# Shaping a minibinder against the ParE protein

The target is ParE, a plasmid stabilization system protein from Prosthecobacter. Its site is a helical surface mixing nonpolar patches with glutamines and charged side chains.

Target sequence: MTAPIYSRAAQGDLQDIWAYVAQHNPEAADALEADIRAEAEHLAALPTLGHRRRDLTRHDLWFRTVRKNYLIVYRVGTQLEIVRILHGARDAVHELH

Starting binder, 80 residues: MKVDLSGKSRDAIVAILRQFYETMKEEVAELPPERRENAGYRLGKVARMAEIMVEALDEPDGDLDAAQENLRALVERIFQ

All structures and outcomes here are a model's predictions, unverified by experiment. Each mutant is built on and compared with the running best, initially the starting binder. Residues belong to the binder unless marked as the target's.

## K45L and M49Y

On helix 2, K45 touches target W18 and forms a salt bridge with target E33, while M49 covers target W18, A19, A22 and Q23. How do leucine and tyrosine fare?

Result: A large predicted loss, with no reliable placement of the binder. Tyrosine may be too bulky here, though either change could be responsible.

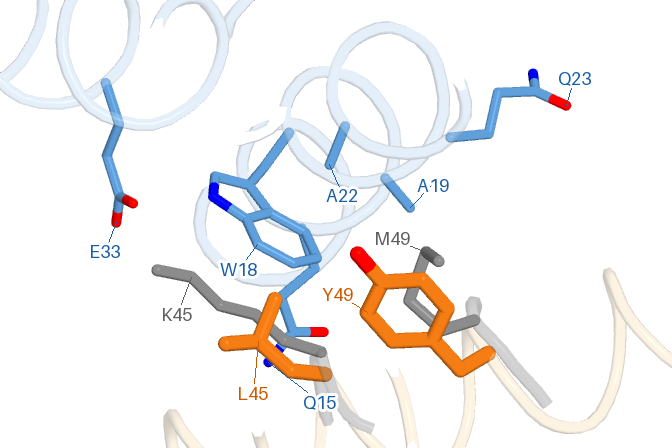
K45L and M49Y overlaid on the earlier pose, with old side chains gray, new ones orange and target residues, including W18 and E33, blue. Dashes in these pictures mark polar contacts in a single prediction; the text counts only contacts that most of the models share.

## E37V and R77E

E37 on helix 2 grazes target Q11, and R77 on helix 3 pairs with target D30. What follows from removing one charge and reversing the other?

Result: The mutant underperforms badly in silico and finds no convincing pose. Glutamate at 77 probably repels target D30.

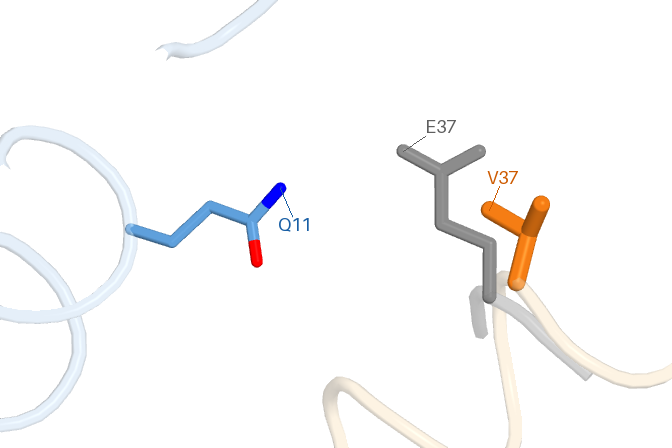
E37V overlaid on the earlier pose, beside target Q11.

## L74E and R77E

L74 on helix 3 rests against target W18, a turn from R77's salt bridge to target D30. Do glutamates suit these positions?

Result: The pair is predicted to be strongly deleterious, leaving the docking uncertain. R77E, shared with the previous mutant, is a suspect.

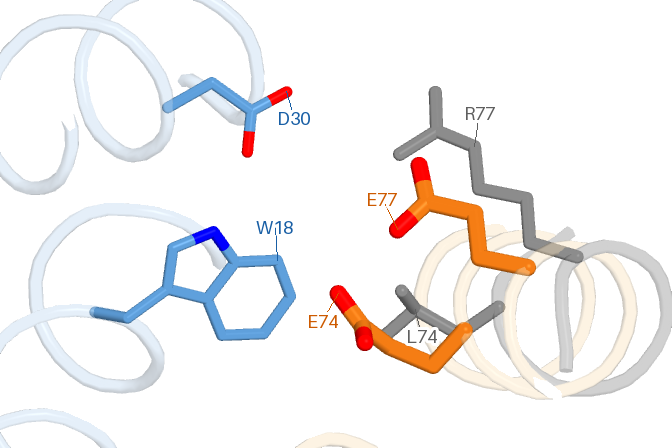
L74E and R77E overlaid near target W18 and D30.

## R48E and M49Y

R48 on helix 2 forms a salt bridge with target D16, and M49 lies over the patch around target A19. What do glutamate and tyrosine do?

Result: A large predicted loss, without a trustworthy complex. Repulsion from target D16 is plausible, but the tyrosine may contribute.

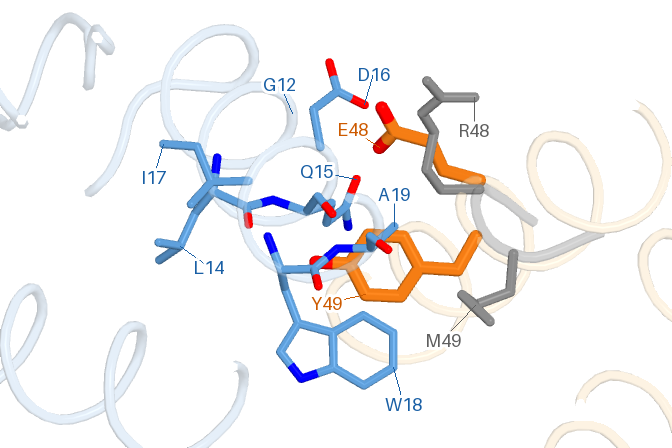
R48E and M49Y overlaid near target D16, W18 and A19.

## Y41H and R48V

Y41 on helix 2 contacts target Q11, L14, Q15 and E33, hydrogen bonding to the last two. R48 pairs with target D16. Can smaller residues serve?

Result: The mutant heavily underperforms in silico and cannot be placed confidently. Valine cannot form a salt bridge, and histidine probably offers less nonpolar packing.

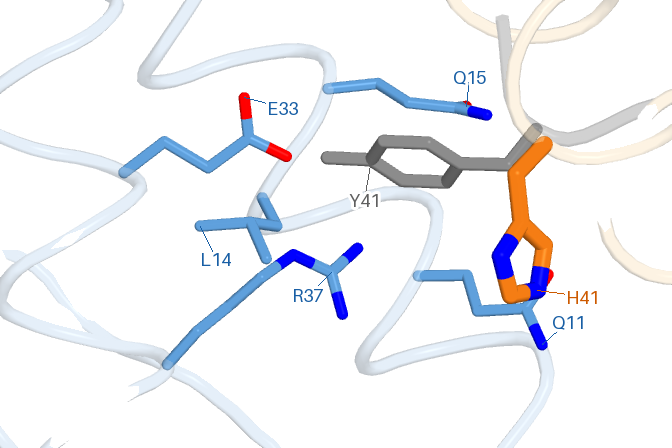
Y41H overlaid among target Q11, L14, Q15 and E33.

## G40E and Y41F

G40 on helix 2 brushes target Q15, while Y41 hydrogen bonds to target E33. What happens when the first gains a side chain and the second loses its hydroxyl?

Result: A predicted gain, and both changes enter the running best. F41 loses the bond to target E33 but packs against target Q11, L14, Q15 and R37, keeping the backbone hydrogen bond to target Q15. E40 makes little contact and may steady the helix better than glycine. Neither change can be credited alone.

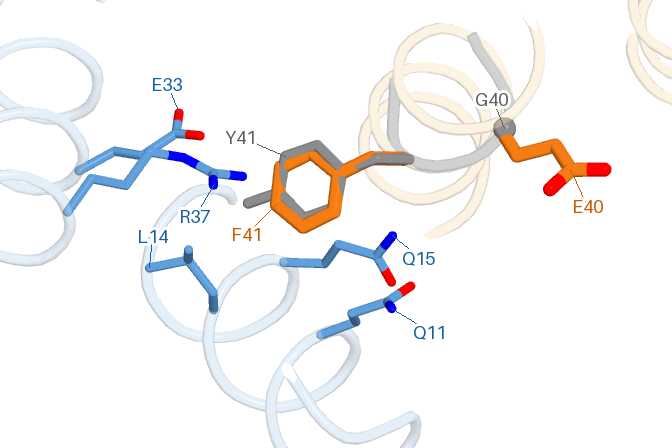
G40E and Y41F with target Q11, L14, Q15, E33 and R37.

## F20A and L74E

F20 on helix 1 has no lasting target contact, and L74 leans on target W18. What comes of trading both hydrophobic residues away?

Result: The mutant outperforms in silico and becomes the running best. E74 still touches target W18, presumably through its methylene groups. N70 now meets target P26 and gives up a hydrogen bond to the backbone of target A22, while R48 leaves target Q15. The cause of the gain is unclear, but tolerance of E74 points to R77E in their earlier pairing.

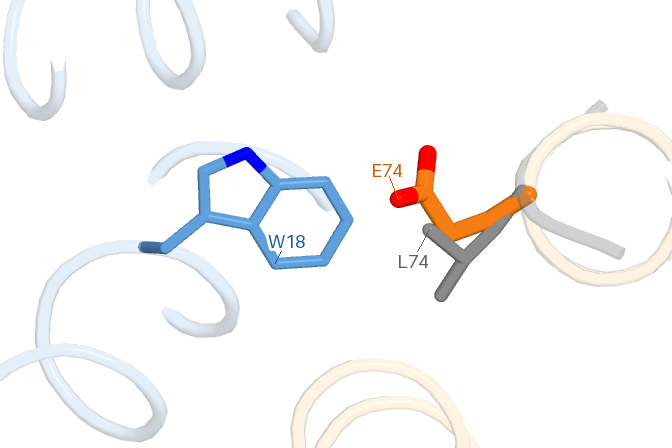
L74E beside target W18.

## R48E and N70E

R48 pairs with target D16, and N70 on helix 3 touches target P26. How does the site receive glutamate at both?

Result: A large predicted loss, with no settled pose. Added negative charge probably suits this acidic site poorly, especially opposite target D16.

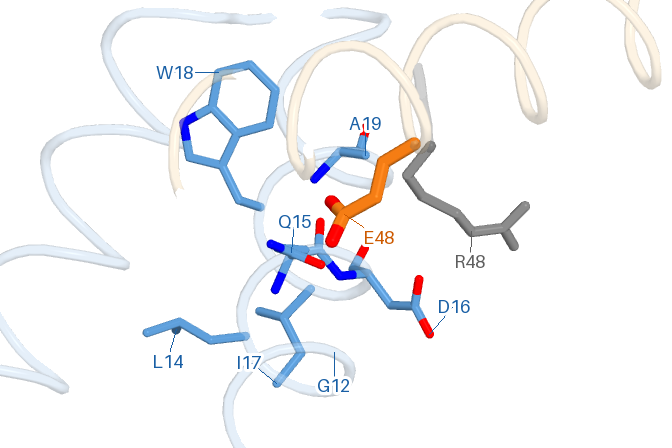
R48E overlaid near target Q15, D16 and A19.

## K45E and I52E

K45 reaches target W18 and E33, while I52 on helix 2 sits against target A19, Y20 and Q23. Can these positions take acids?

Result: The changes are predicted to be highly deleterious, and no dependable complex emerges. E45 may repel target E33, and E52 would bring charge to a largely nonpolar patch.

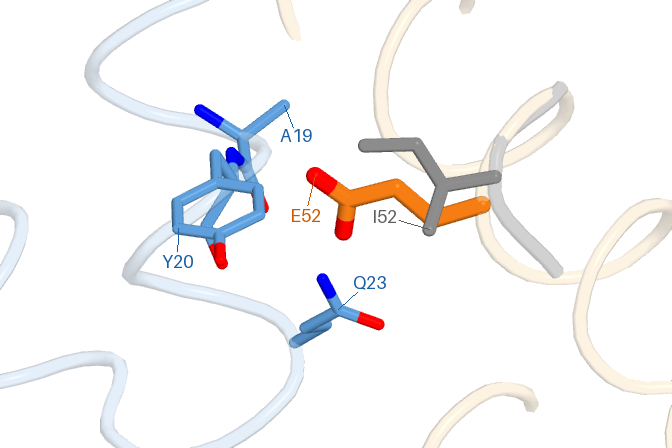
I52E overlaid against target A19, Y20 and Q23.

## K45V and N70I

K45 contacts target W18 and E33, and N70 meets target P26. What is the effect of branched hydrophobic replacements?

Result: The mutant underperforms severely in silico, its placement unresolved. Both residues branch close to the backbone, which may fit these helical positions poorly.

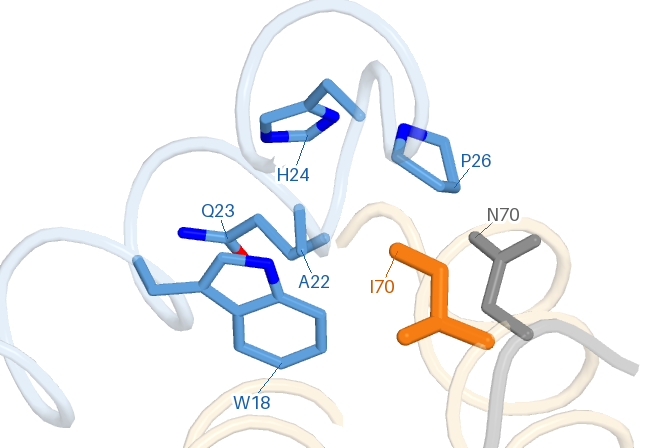
N70I overlaid near target A22, Q23 and P26.

## F41N and R48M

F41 lies against target Q11, L14 and Q15, and R48 pairs with target D16. Can asparagine and methionine stand in?

Result: A large predicted loss, with no credible docking. The ring and the positive charge disappear together, and either could matter.

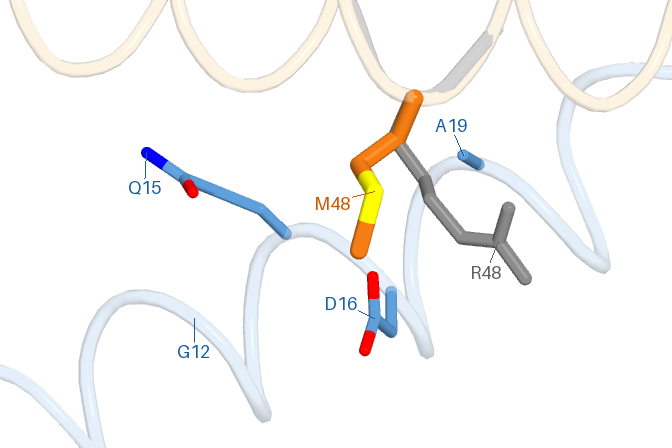
R48M overlaid near target Q15, D16 and A19.

## G62F and D65S

Neither G62, in a loop, nor D65, on helix 3, touches the target consistently. Does changing them matter?

Result: The pair is predicted to be beneficial and joins the running best. Both new residues stay off the interface, although K45 gains contact with target Q15. The contacts do not readily explain the gain.

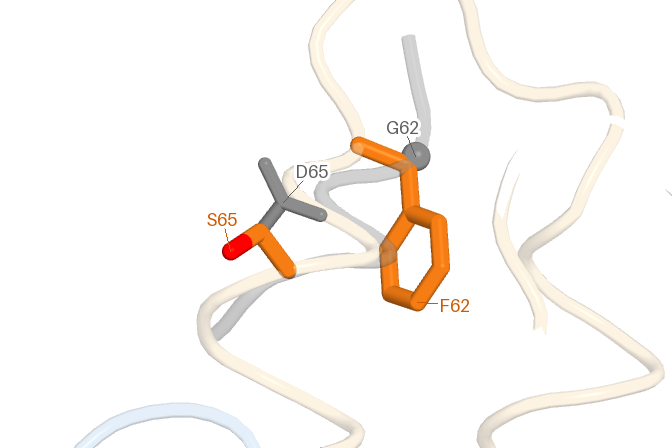
G62F and D65S, with no target residue close enough to draw.

## E40Q and I52M

E40 skims target Q15, and I52 contacts target A19, Y20 and Q23. How do glutamine and methionine compare?

Result: They are predicted to be neutral, so the running best stands. Both keep the same contacts, suggesting that flexible methionine can fill isoleucine's role.

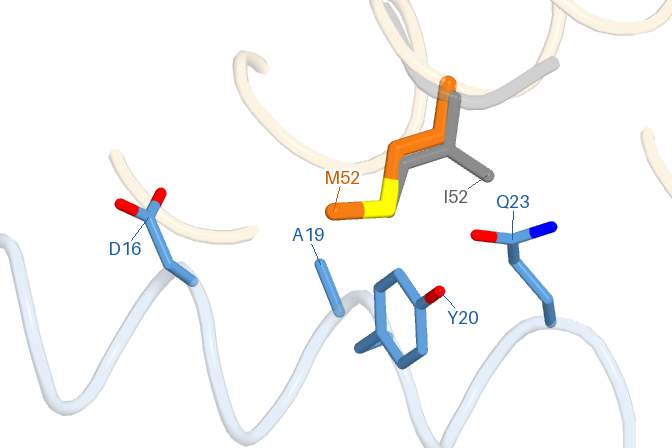
I52M with target D16, A19, Y20 and Q23.

## G44A and I52L

G44 on helix 2 scarcely reaches target Q15, while I52 meets target A19, Y20 and Q23. What do an added methyl group and a shifted branch do?

Result: A large predicted loss. L52 keeps the same partners, A44 presses on target Q15 and R48 gains target A19, but F41 loses its backbone hydrogen bond to target Q15. The methyl may prevent close approach of the helices, though leucine's effect is not separated.

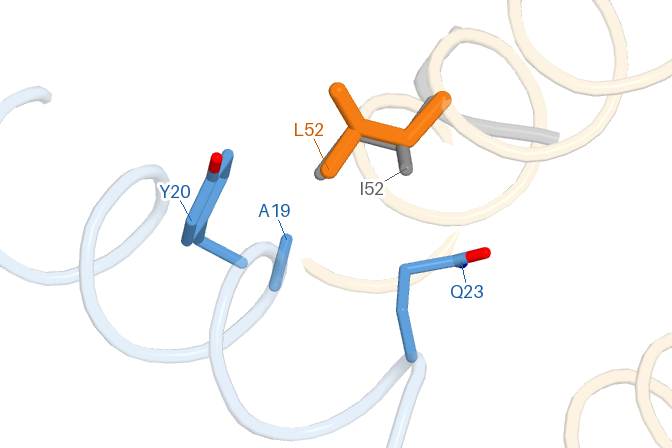
I52L against target A19, Y20 and Q23.

## F41H and I52H

F41 packs against target Q11, L14 and Q15, and I52 against target A19, Y20 and Q23. Does histidine suit both patches?

Result: The mutant underperforms by a wide margin in silico. H52 retains its neighbors, while H41 hydrogen bonds to target Q15, E33 and R37 but leaves target Q11 and L14. R48 also bonds to target Q15. The new polar bonds apparently do not repay the lost nonpolar packing.

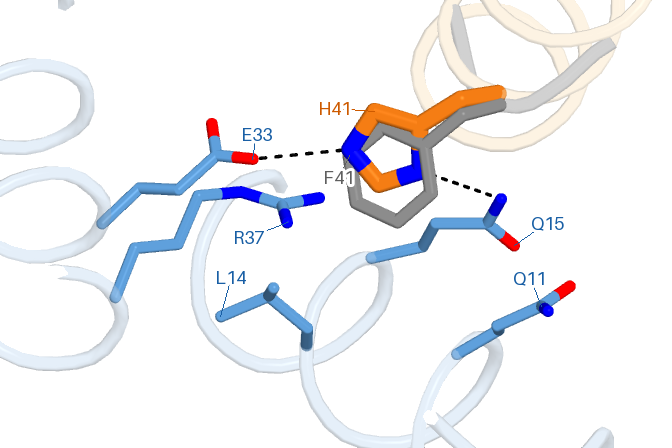
F41H among target Q11, L14, Q15, E33 and R37.

## K45N and I52P

K45 touches target Q15, W18 and E33, and I52 covers the patch around target Y20. What happens with asparagine and proline?

Result: The pair is predicted to be strongly deleterious, with no reliable pose. Proline probably disrupts helix 2, and asparagine is also a weak helix former.

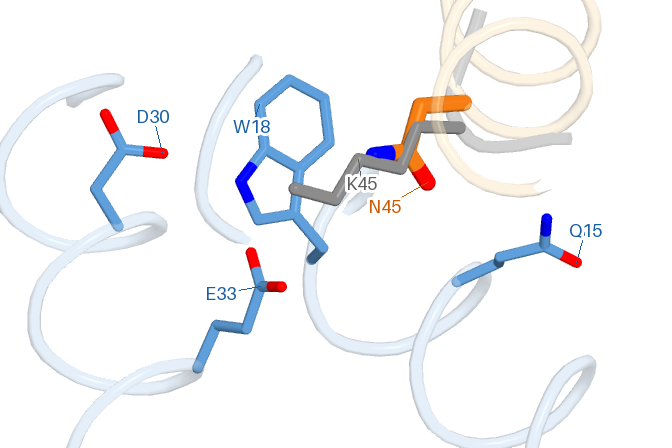
K45N with target Q15, W18, D30 and E33.

## F41Y and K45A

F41 contacts target Q11, L14 and Q15, and K45 bridges to target E33. What if the hydroxyl returns and the lysine is trimmed?

Result: The mutant is predicted to be neutral and is not carried forward. Y41 leaves target L14 and hydrogen bonds to target R37, while A45 still touches target Q15 and W18. V46 gains target W18, and N70 bonds to the backbone of target Q23. The salt bridge thus seems dispensable here, perhaps because these contacts compensate.

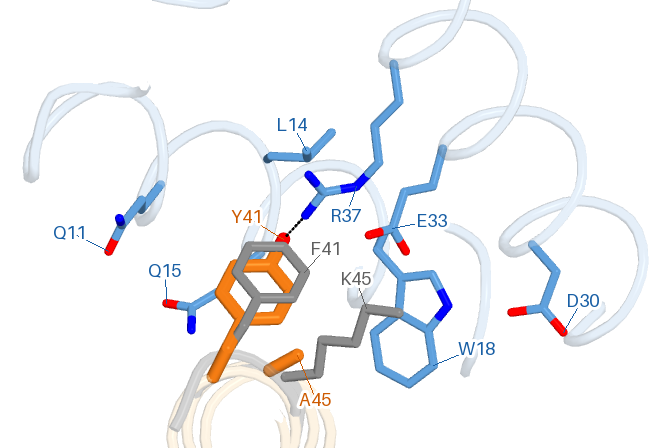
F41Y and K45A with target Q15, W18, E33 and R37.

## K45R and N70E

K45 pairs with target E33, and N70 rests on target P26. How do arginine and glutamate fare?

Result: A large predicted loss, with the binder's position uncertain. Position 45 stays positive, so suspicion falls on the acid at 70 or on arginine's bulk.

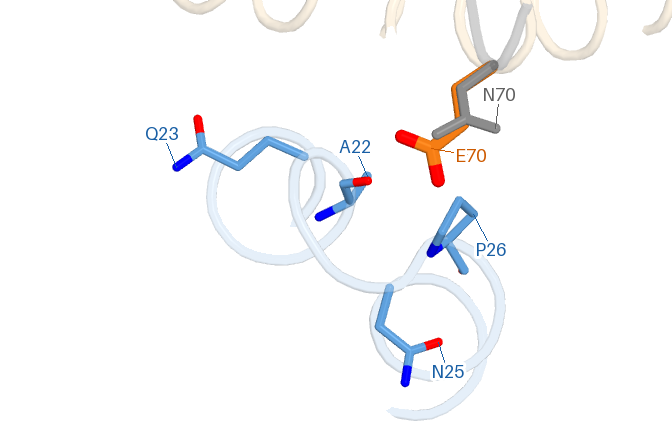
N70E overlaid near target A22, Q23, N25 and P26.

## F41Y and R48D

F41 lies on target Q11, L14 and Q15, while R48 touches target Q15 and bridges to target D16. What do tyrosine and aspartate bring?

Result: The mutant greatly underperforms in silico and lacks a convincing pose. Tyrosine is tolerated at 41 in other designs, so an aspartate facing target D16 is the likelier cause.

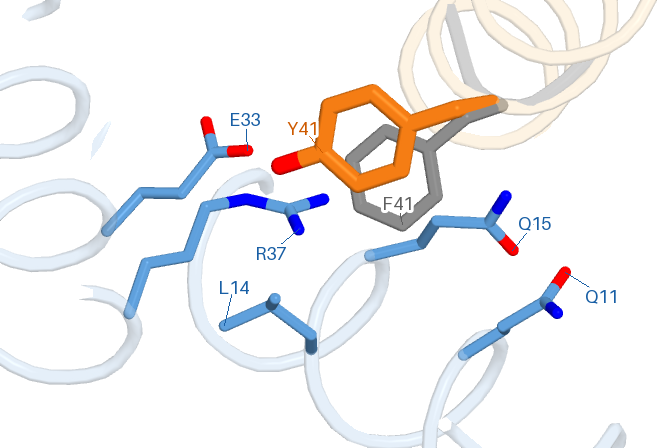
F41Y overlaid among target Q11, L14, Q15, E33 and R37.

## What this target wants from a binder

The best design carries F20A, G40E, Y41F, G62F, D65S and L74E, a large predicted gain over the start.

Final sequence: MKVDLSGKSRDAIVAILRQAYETMKEEVAELPPERRENAEFRLGKVARMAEIMVEALDEPDFDLSAAQENLRAEVERIFQ

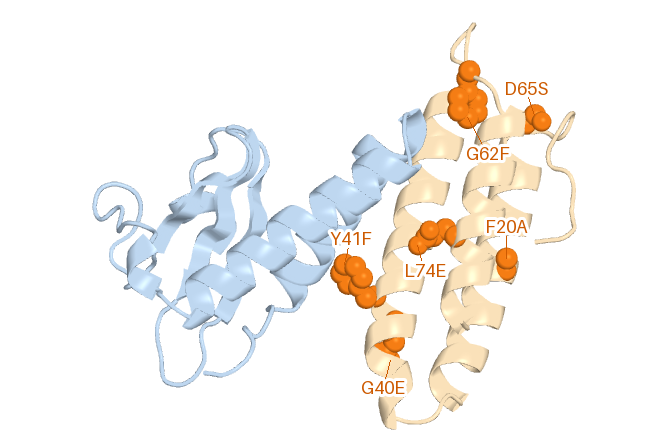
The final complex, with the target pale blue, the binder pale orange and side chains that differ from the start as orange spheres.

The predictions favor an interface carried by helix 2. They prefer phenylalanine or tyrosine at 41 against target Q11 and Q15, arginine at 48 opposite target D16, and isoleucine or methionine at 52 over target A19, Y20 and Q23. Target W18 is covered by methionine at 49 and lysine at 45, where alanine also serves alongside Y41. Helix 3 adds N70 at target P26, E74 at target W18 and R77 at target D30.

The predictions disfavor acids facing the target's acids, polar replacements at 41 and 52, proline within helix 2, and possibly extra bulk at 44 or 49 and replacement of N70. Because every mutant carries paired changes, these preferences for single positions remain inferences.